The target is the universal stress protein UspA from Eubacteriales.

Target sequence: MAENKKKILIPLDGTERSLHSIDYVKELFRKEDVTITLLNVLEIVIINDMMLSDTVVTNTQQESKATLEKAKARLQGYDVKTTSTFGYAADEILRKAREEKFDIIVMTKSSKKGLARLIGSVTRKVLQEITHSLLVVVPE

Starting minibinder sequence: MTAAEVVELALELKKNKEVQPLSFRDENDGRSYFIHAYPNKDKDDDDDDDDVTVVVVLDADDDDAEYVRALFN

The predicted pose of the binder on its target:
């Protein structure tokens, strides 16, 4: 009989704030109970009717890789995969959670301002539209 | 309750398809936790999908809880 582990999706935006969610994941889950996917969504920007140049795309992907490897290093002992994708953050998070059947999404409460009542726009949209995964919102 | 225990309860509510908003306070460290379990909005009653959406907010204040409730009511 195959052992079932909970599949955890952790979206990261490259800020120090988003990396704090990892400390909570280690508090919440034992290594042996979970598999973790770290996701960075690279937003598409169109400037003057031009797509991003190959150089900008390559640099953005390198920054994403560095962010993901830094986060993965903080999860020693866990079963961790990293991935990045282009798109709009909330949409890609929801799509990936549905398509790959993640059990849990862990997100930070806010990406900026740190005032009370500031649930960030990405987290708010995920919270409003999530259907099957458990959403866990953690402080920064 | 600890944060890990709150998350385990939330998973149980989701597994059992229970609609139950709950708030907890950890008296040892003063952190507050909020679980909100809602029915899924499904237009097609013929499908048997999971029908409970569960959200946990860790270290929530009263404003966080009110905000989440307002989104679903």

All structures and outcomes here are computed predictions, not measurements.

## Round 1

It would seem that L11E/L58I/D64S/F72Y leaves predicted affinity about where it was. Binder residue 11 trades packing on target Ile104 and Leu134 for a salt bridge with target Lys6, while residue 64 loses its bridge to target Lys109. Binder Ile58 exchanges target Tyr24 for Pro139. Gains and losses may cancel, and the starting design remains the parent sequence.

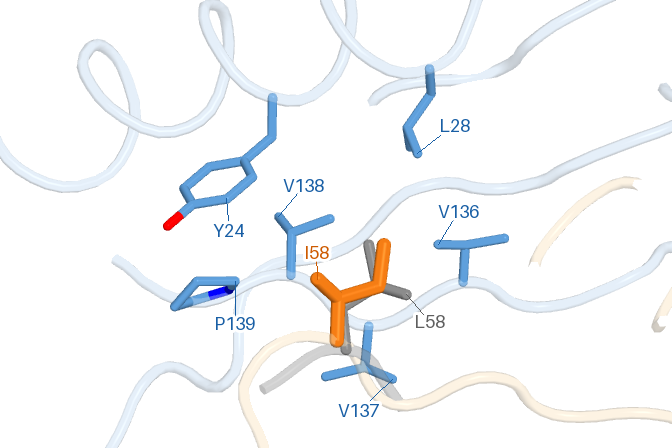
L58I beside target Tyr24, Leu28 and Val136 to Pro139, with the old side chain gray, the new one orange and target residues blue. Only one of the repeated predictions is pictured each time, with dashes for its possible hydrogen bonds; some don't hold up in repeat predictions, and the text doesn't count them.

## Round 2

The predicted effect of A4L/V52A/V54S/L71F on binding, judged against the parent sequence, is a reduction. In the binder's third strand, Ser54 keeps the backbone hydrogen bond to target Leu135 but loses valine's packing on target Leu134. Binder Leu58 also parts from target Leu28, so reduced nonpolar contact is a plausible cause.

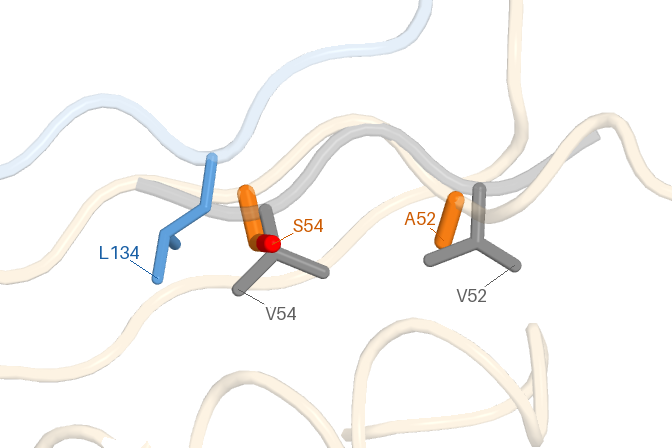
V54S and V52A with target Leu134.

## Round 3

A3K/A10R/D61S/D64L, when placed in the parent sequence, shifts predicted binding very unfavorably. No reliable bound arrangement emerges. Binder Arg10 puts a large, charged group where alanine rested on target Leu134, and binder Leu64 cannot form the salt bridge to target Lys109. Either could contribute.

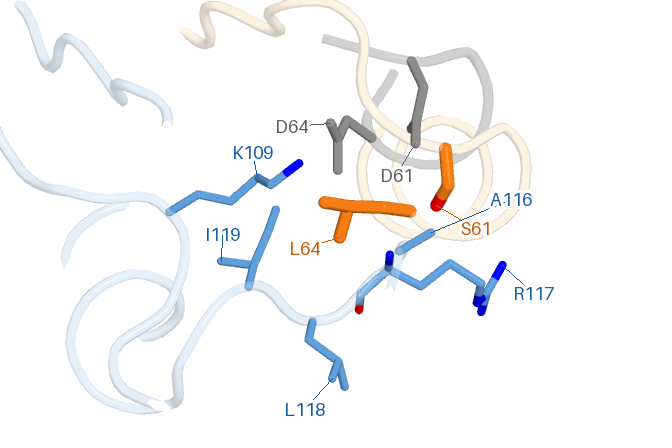
D64L and D61S laid onto the parent's pose, with target Lys109 and Ala116 to Ile119.

## Round 4

It would seem that A10Q/L11I/L58I/Y67P leaves predicted affinity lower. Binder residue 10 loses contact with target Leu134. In the binder's second helix, Tyr67 lay against target Ile119 and Arg124, whereas proline only grazes the arginine and may also distort the helix.

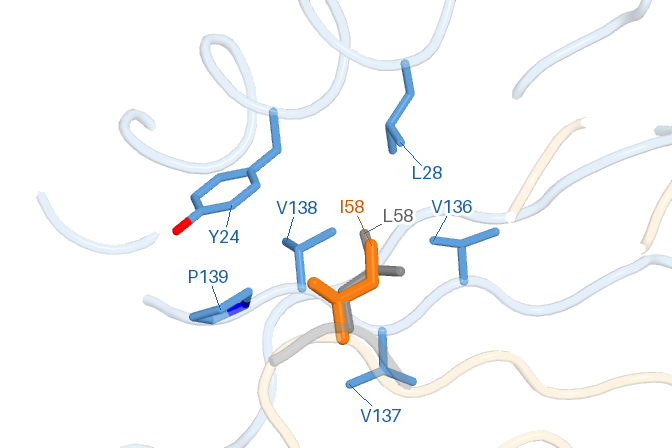
L58I with target Tyr24, Leu28 and Val136 to Pro139.

## Round 5

The computed effect of L11F/R31N/V56F/Y67H on binding is a large reduction, and the binder cannot be placed with confidence. Replacing binder Arg31 removes the charge that paired with target Glu27. The phenylalanines may also be too bulky for sites against target Ile104, Leu134 and Val136.

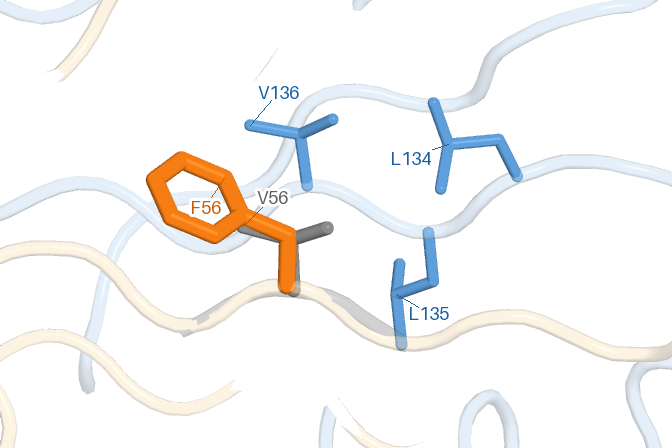
V56F with target Leu134, Leu135 and Val136.

## Round 6

Placed in the parent sequence, N40S/V56W/Y67E/V68L shifts modelled binding unfavorably. Binder Trp56 keeps its backbone pairing and reaches target Leu28, and binder Glu67 hydrogen bonds to the backbone of target Leu118 and Ile119. However, the binder's first helix rearranges its contacts: Val7 moves from target Leu28 to Ile104 and Leu134, which binder Leu11 loses. The tryptophan may be crowding this helix.

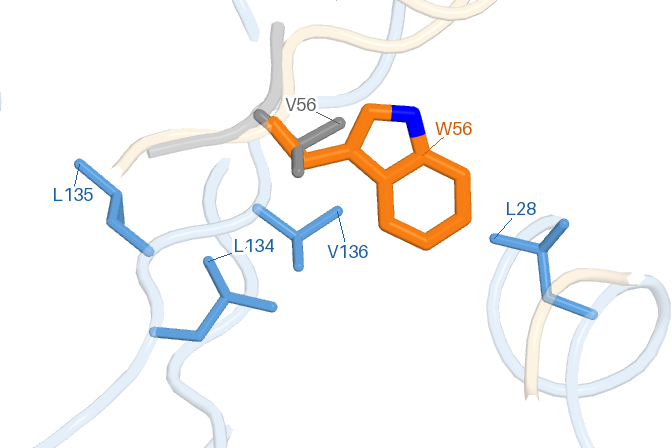
V56W with target Leu28 and Leu134 to Val136.

## Round 7

A10D/V56I/V57Q/L71V appears to leave predicted affinity far lower. With no dependable model of the complex, the cause is uncertain. One candidate is binder Asp10, whose charge would be costly to bury where alanine met target Leu134.

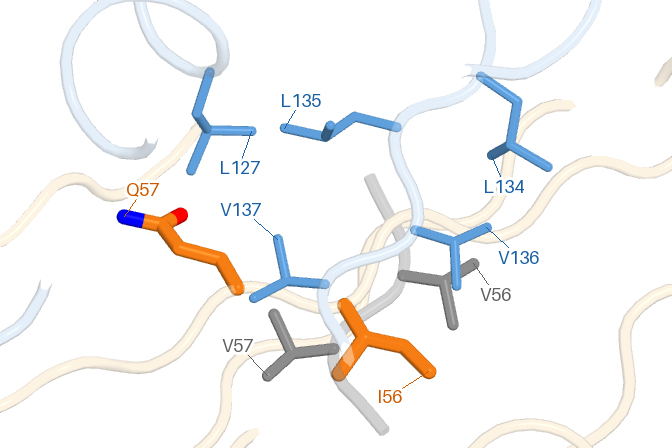
V56I and V57Q with target Leu127 and Leu134 to Val137.

## Round 8

The predicted effect of T2S/D42N/D51A/L71V on binding is an improvement, and this variant becomes the parent sequence. Binder Val71 retains leucine's contacts with target Leu127 and Gln128. Binder Asn42 now brushes target Thr131, whose backbone gains a hydrogen bond from binder Lys14. Removing two charges from an aspartate-rich binder loop may help, but these modest contact changes do not single out a cause.

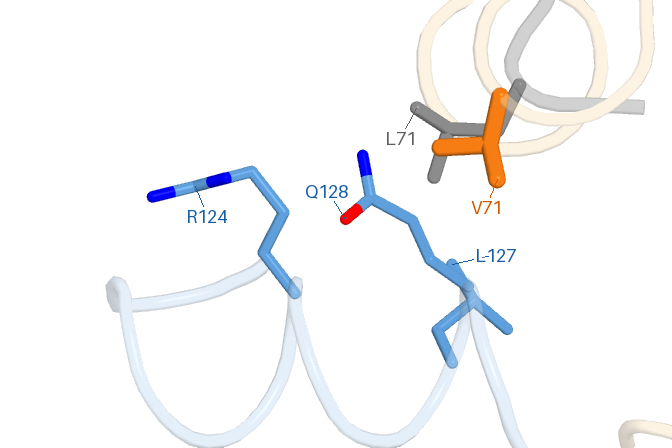
L71V with target Arg124, Leu127 and Gln128.

## Round 9

K14L/P21S/N40A/F72L, when placed in the parent sequence, shifts predicted binding favorably, and all four mutations are carried forward. In the binder's first helix, Leu14 gives up lysine's hydrogen bonds to the backbone of target Thr131 and His132, but extends its packing from target His132 and Ser133 to Leu134. Binder Val56 also gains that leucine, and binder Leu72 keeps target Leu127. Better burial of target Leu134 may explain the gain, although no mutation is isolated.

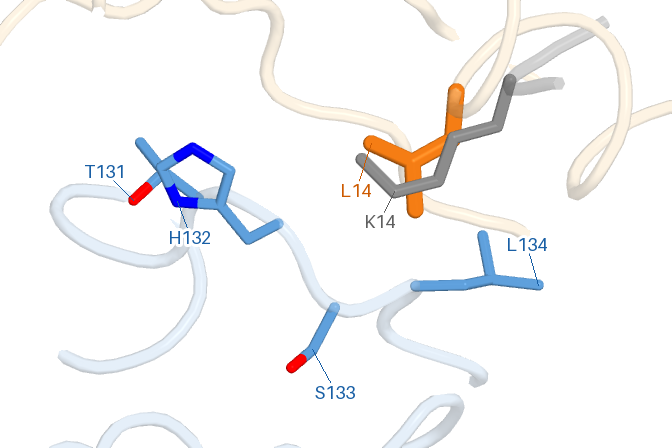
K14L with target Thr131 to Leu134.

## Round 10

It would seem that L14F/R31Y/V55W/Y67Q leaves computed affinity much lower. Binder Trp55 adds contacts with target Ile119 and Val137, but binder residues 14 and 56 both lose target Leu134. The salt bridge to target Glu27 disappears, as do binder Tyr67's contacts with target Leu118 and Arg124. These losses apparently outweigh any added packing.

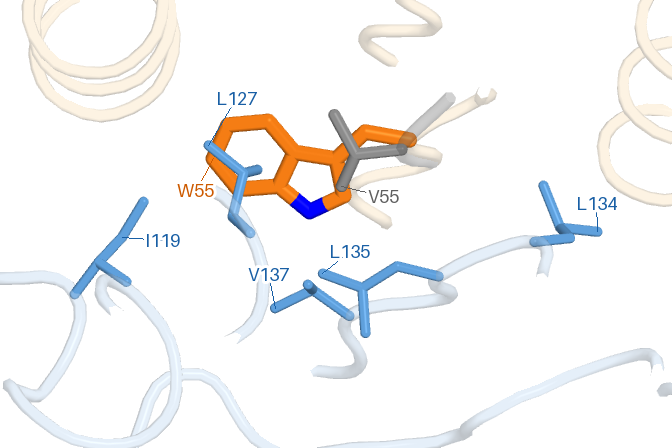
V55W with target Ile119, Leu127, Leu134, Leu135 and Val137.

## Round 11

The effect of A3N/R31I/V56Y/L58T on predicted binding is a large reduction. The strand pairing survives, but binder Thr58 replaces leucine's packing on target Leu28, Val136 and Val138 with a hydrogen bond to the backbone of target Val137. A small polar group seems a poor match for that nonpolar patch. Binder Ile31 also forfeits the bridge to target Glu27, and residue 56 moves from target Leu134 to Val136.

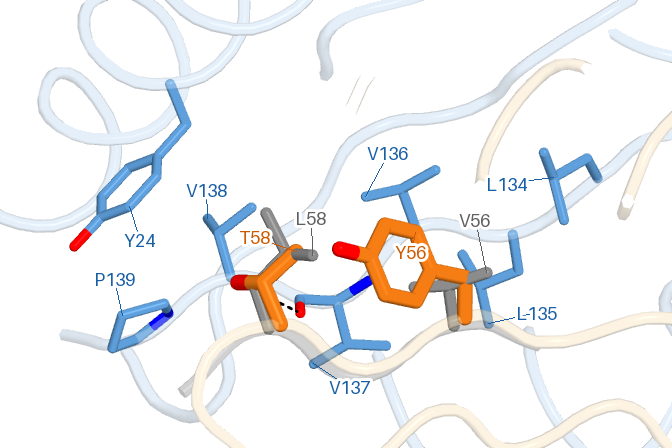
L58T and V56Y with target Tyr24 and Leu134 to Pro139.

## Round 12

Introduced into the parent sequence, V7Y/V52S/V56T/V57W shifts modelled binding very unfavorably and yields no trustworthy pose. Binder Val7 sat against target Leu28 and Phe29, where tyrosine may not fit. Binder Thr56 would also bring a hydroxyl close to nonpolar target Leu134.

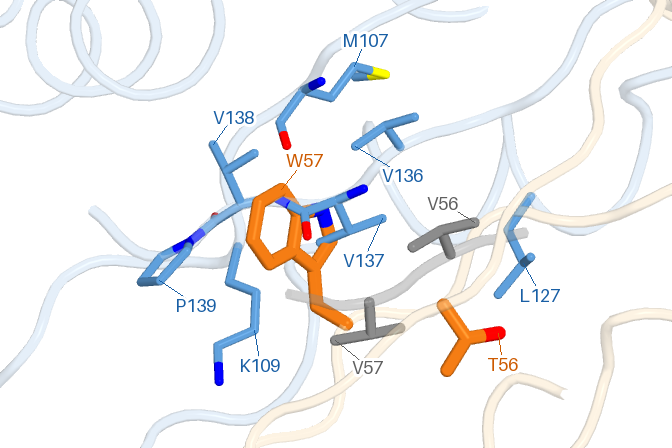
V56T and V57W laid onto the parent's pose, with target Met107, Lys109, Leu127 and Val136 to Pro139.

## Round 13

D48H seems to leave predicted affinity about where it was. Binder Asp48, in a loop, touches and hydrogen bonds to target His132, whereas the replacement makes no lasting contact. That interaction therefore appears dispensable. The parent sequence is retained.

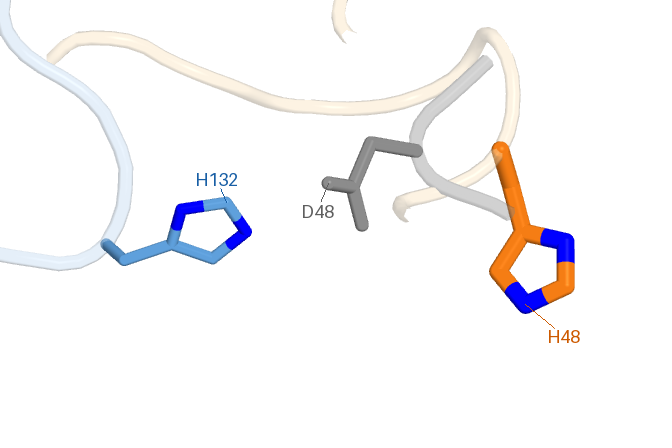
D48H with target His132.

## Round 14

The predicted effect of V54K on binding, judged against the parent sequence, is a large reduction. Binder Lys54 still touches target Leu134 and pairs with the backbone of target Leu135, but binder Leu14 loses target Ser133 and Leu134. The long, charged side chain probably disrupts this hydrophobic cluster.

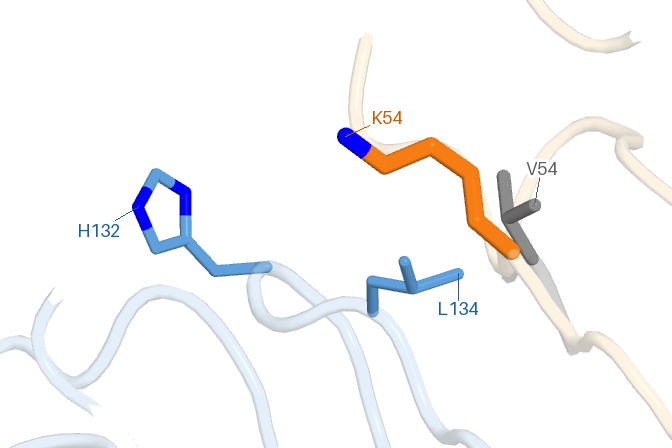
V54K with target His132 and Leu134.

## Round 15

L14K/N42D/A51D/L72F, which restores four starting residues, shifts predicted binding unfavorably. Binder Lys14 regains its hydrogen bonds to the target backbone but loses target Leu134. Binder Asp51 bonds to target His132, and binder Phe72 adds target Gln128. The added polar contacts may not repay the lost packing or the return of charge to the loop.

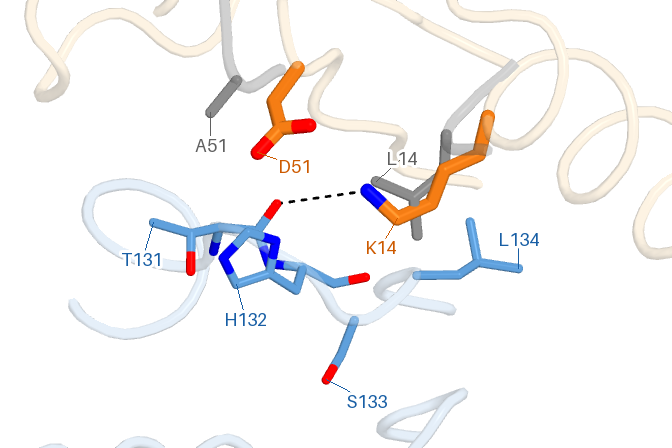
L14K and A51D with target Thr131 to Leu134.

## Round 16

It would seem that V7W/V57W/Y67I/L72I leaves predicted affinity far lower. The binder shifts position, and none of the mutated residues holds a steady contact. Binder Leu11, Leu14 and Leu58 also lose target Ile104, Leu134 and Leu28, respectively. The tryptophans may be too large for the parent's arrangement.

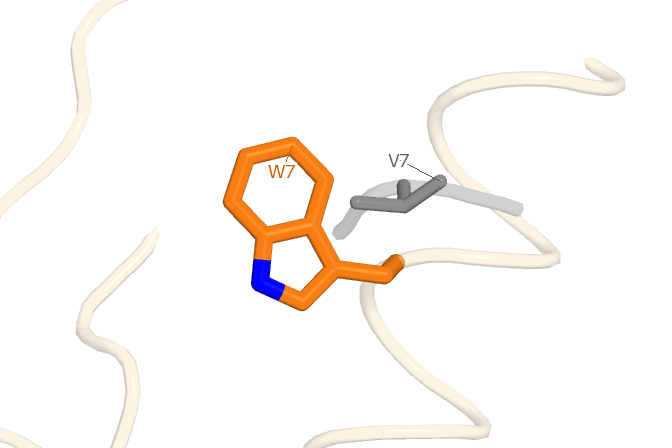
V7W with the old binder laid onto the new pose and no target residue near enough to draw.

## Round 17

The computed effect of L14R on binding is roughly neutral, and the parent sequence keeps leucine. Binder Arg14 replaces packing on target His132, Ser133 and Leu134 with hydrogen bonds to the backbone of target Asp103 and His132. These bonds, along with contacts gained elsewhere, may compensate for the lost packing.

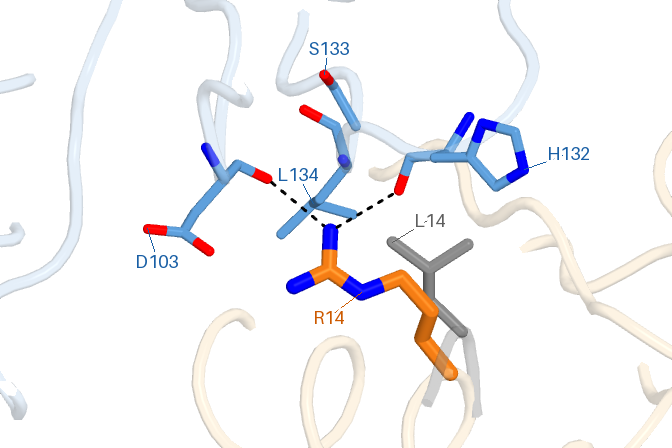
L14R with target Asp103 and His132 to Leu134.

## Round 18

Y38A, when placed in the parent sequence, shifts predicted binding favorably and is carried forward. Neither tyrosine nor alanine at this position in the binder's second strand makes a persistent target contact. The contacts do not explain the gain, which may arise within the binder's own fold.

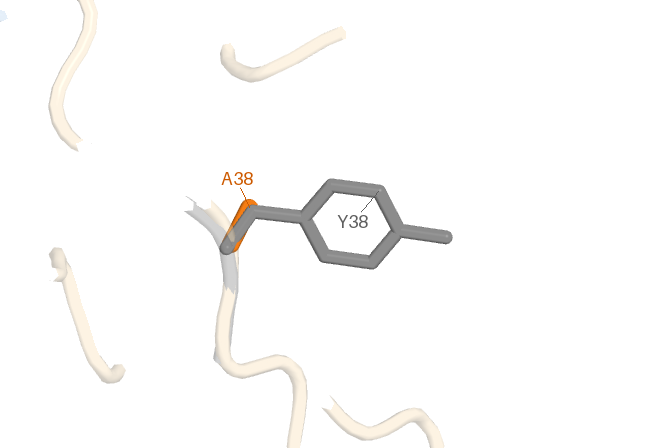
Y38A, with no target residue near enough to draw.

## Round 19

L14S appears to leave predicted affinity much lower. Binder Ser14 loses leucine's contacts with target His132, Ser133 and Leu134. Binder Val56 and Leu58 also lose target Leu134 and Val136, respectively, and the salt bridge from binder Glu8 to target Lys6 breaks. Serine is probably too short either to pack like leucine or to reach the target backbone like arginine.

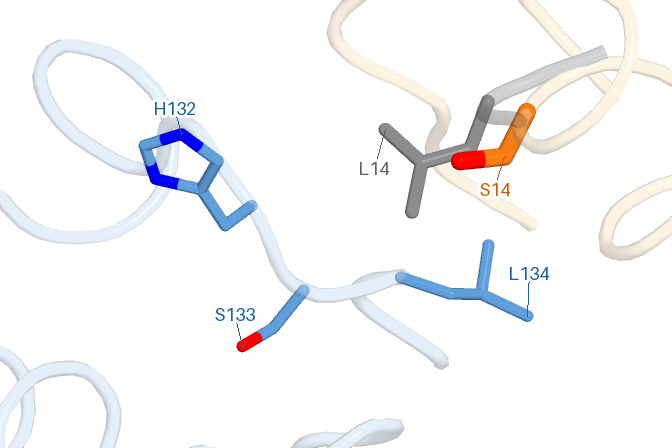
L14S with target His132, Ser133 and Leu134.

## Final design and target preferences

The best design is that of round 18, which carries T2S/K14L/P21S/Y38A/N40A/D42N/D51A/L71V/F72L. Its predicted binding is far better than that of the starting design, and its interface is modelled with confidence.

Final sequence: MSAAEVVELALELLKNKEVQSLSFRDENDGRSYFIHAAPAKNKDDDDDDDAVTVVVVLDADDDDAEYVRAVLN

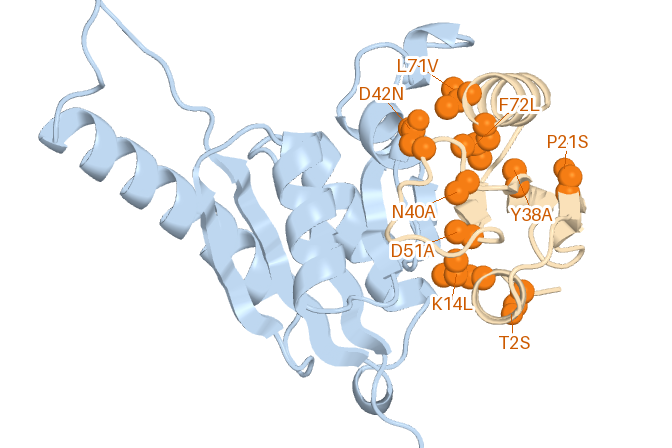
The final complex, with the target pale blue, the binder pale orange and side chains that differ from the start as orange spheres.

The predictions favor a binder strand that pairs with the backbone of target Leu135 and Val137 through binder positions 54, 56 and 58, and that carries modest aliphatic side chains. Binder Val54 and Val56 cover target Leu134, binder Val55 meets target Leu127 and Leu135, and binder Leu58 meets target Leu28, Val136 and Val138. Backbone pairing alone appears insufficient, since it persists in several poorer variants.

In the binder's first helix, the models favor nonpolar Val7, Ala10 and Leu11 against target Leu28, Phe29, Ile104 and Leu134. Binder position 14 seems to need reach, with leucine and arginine faring about equally. In the second helix, binder Tyr67 covers target Leu115, Leu118, Ile119 and Arg124, while binder Val71 and Leu72 meet target Leu127. Binder Glu8, Arg31, Asp61 and Asp64 form salt bridges with target Lys6, Glu27, Arg117 and Lys109, respectively, though none is tested alone.

The predictions argue most directly against lysine at binder position 54 and serine at 14. Less certainly, because those mutations come in groups, they disfavor aromatic residues at binder positions 7 and 55 to 57, polar or charged residues at 10 and 58, and replacement of Arg31 or Tyr67.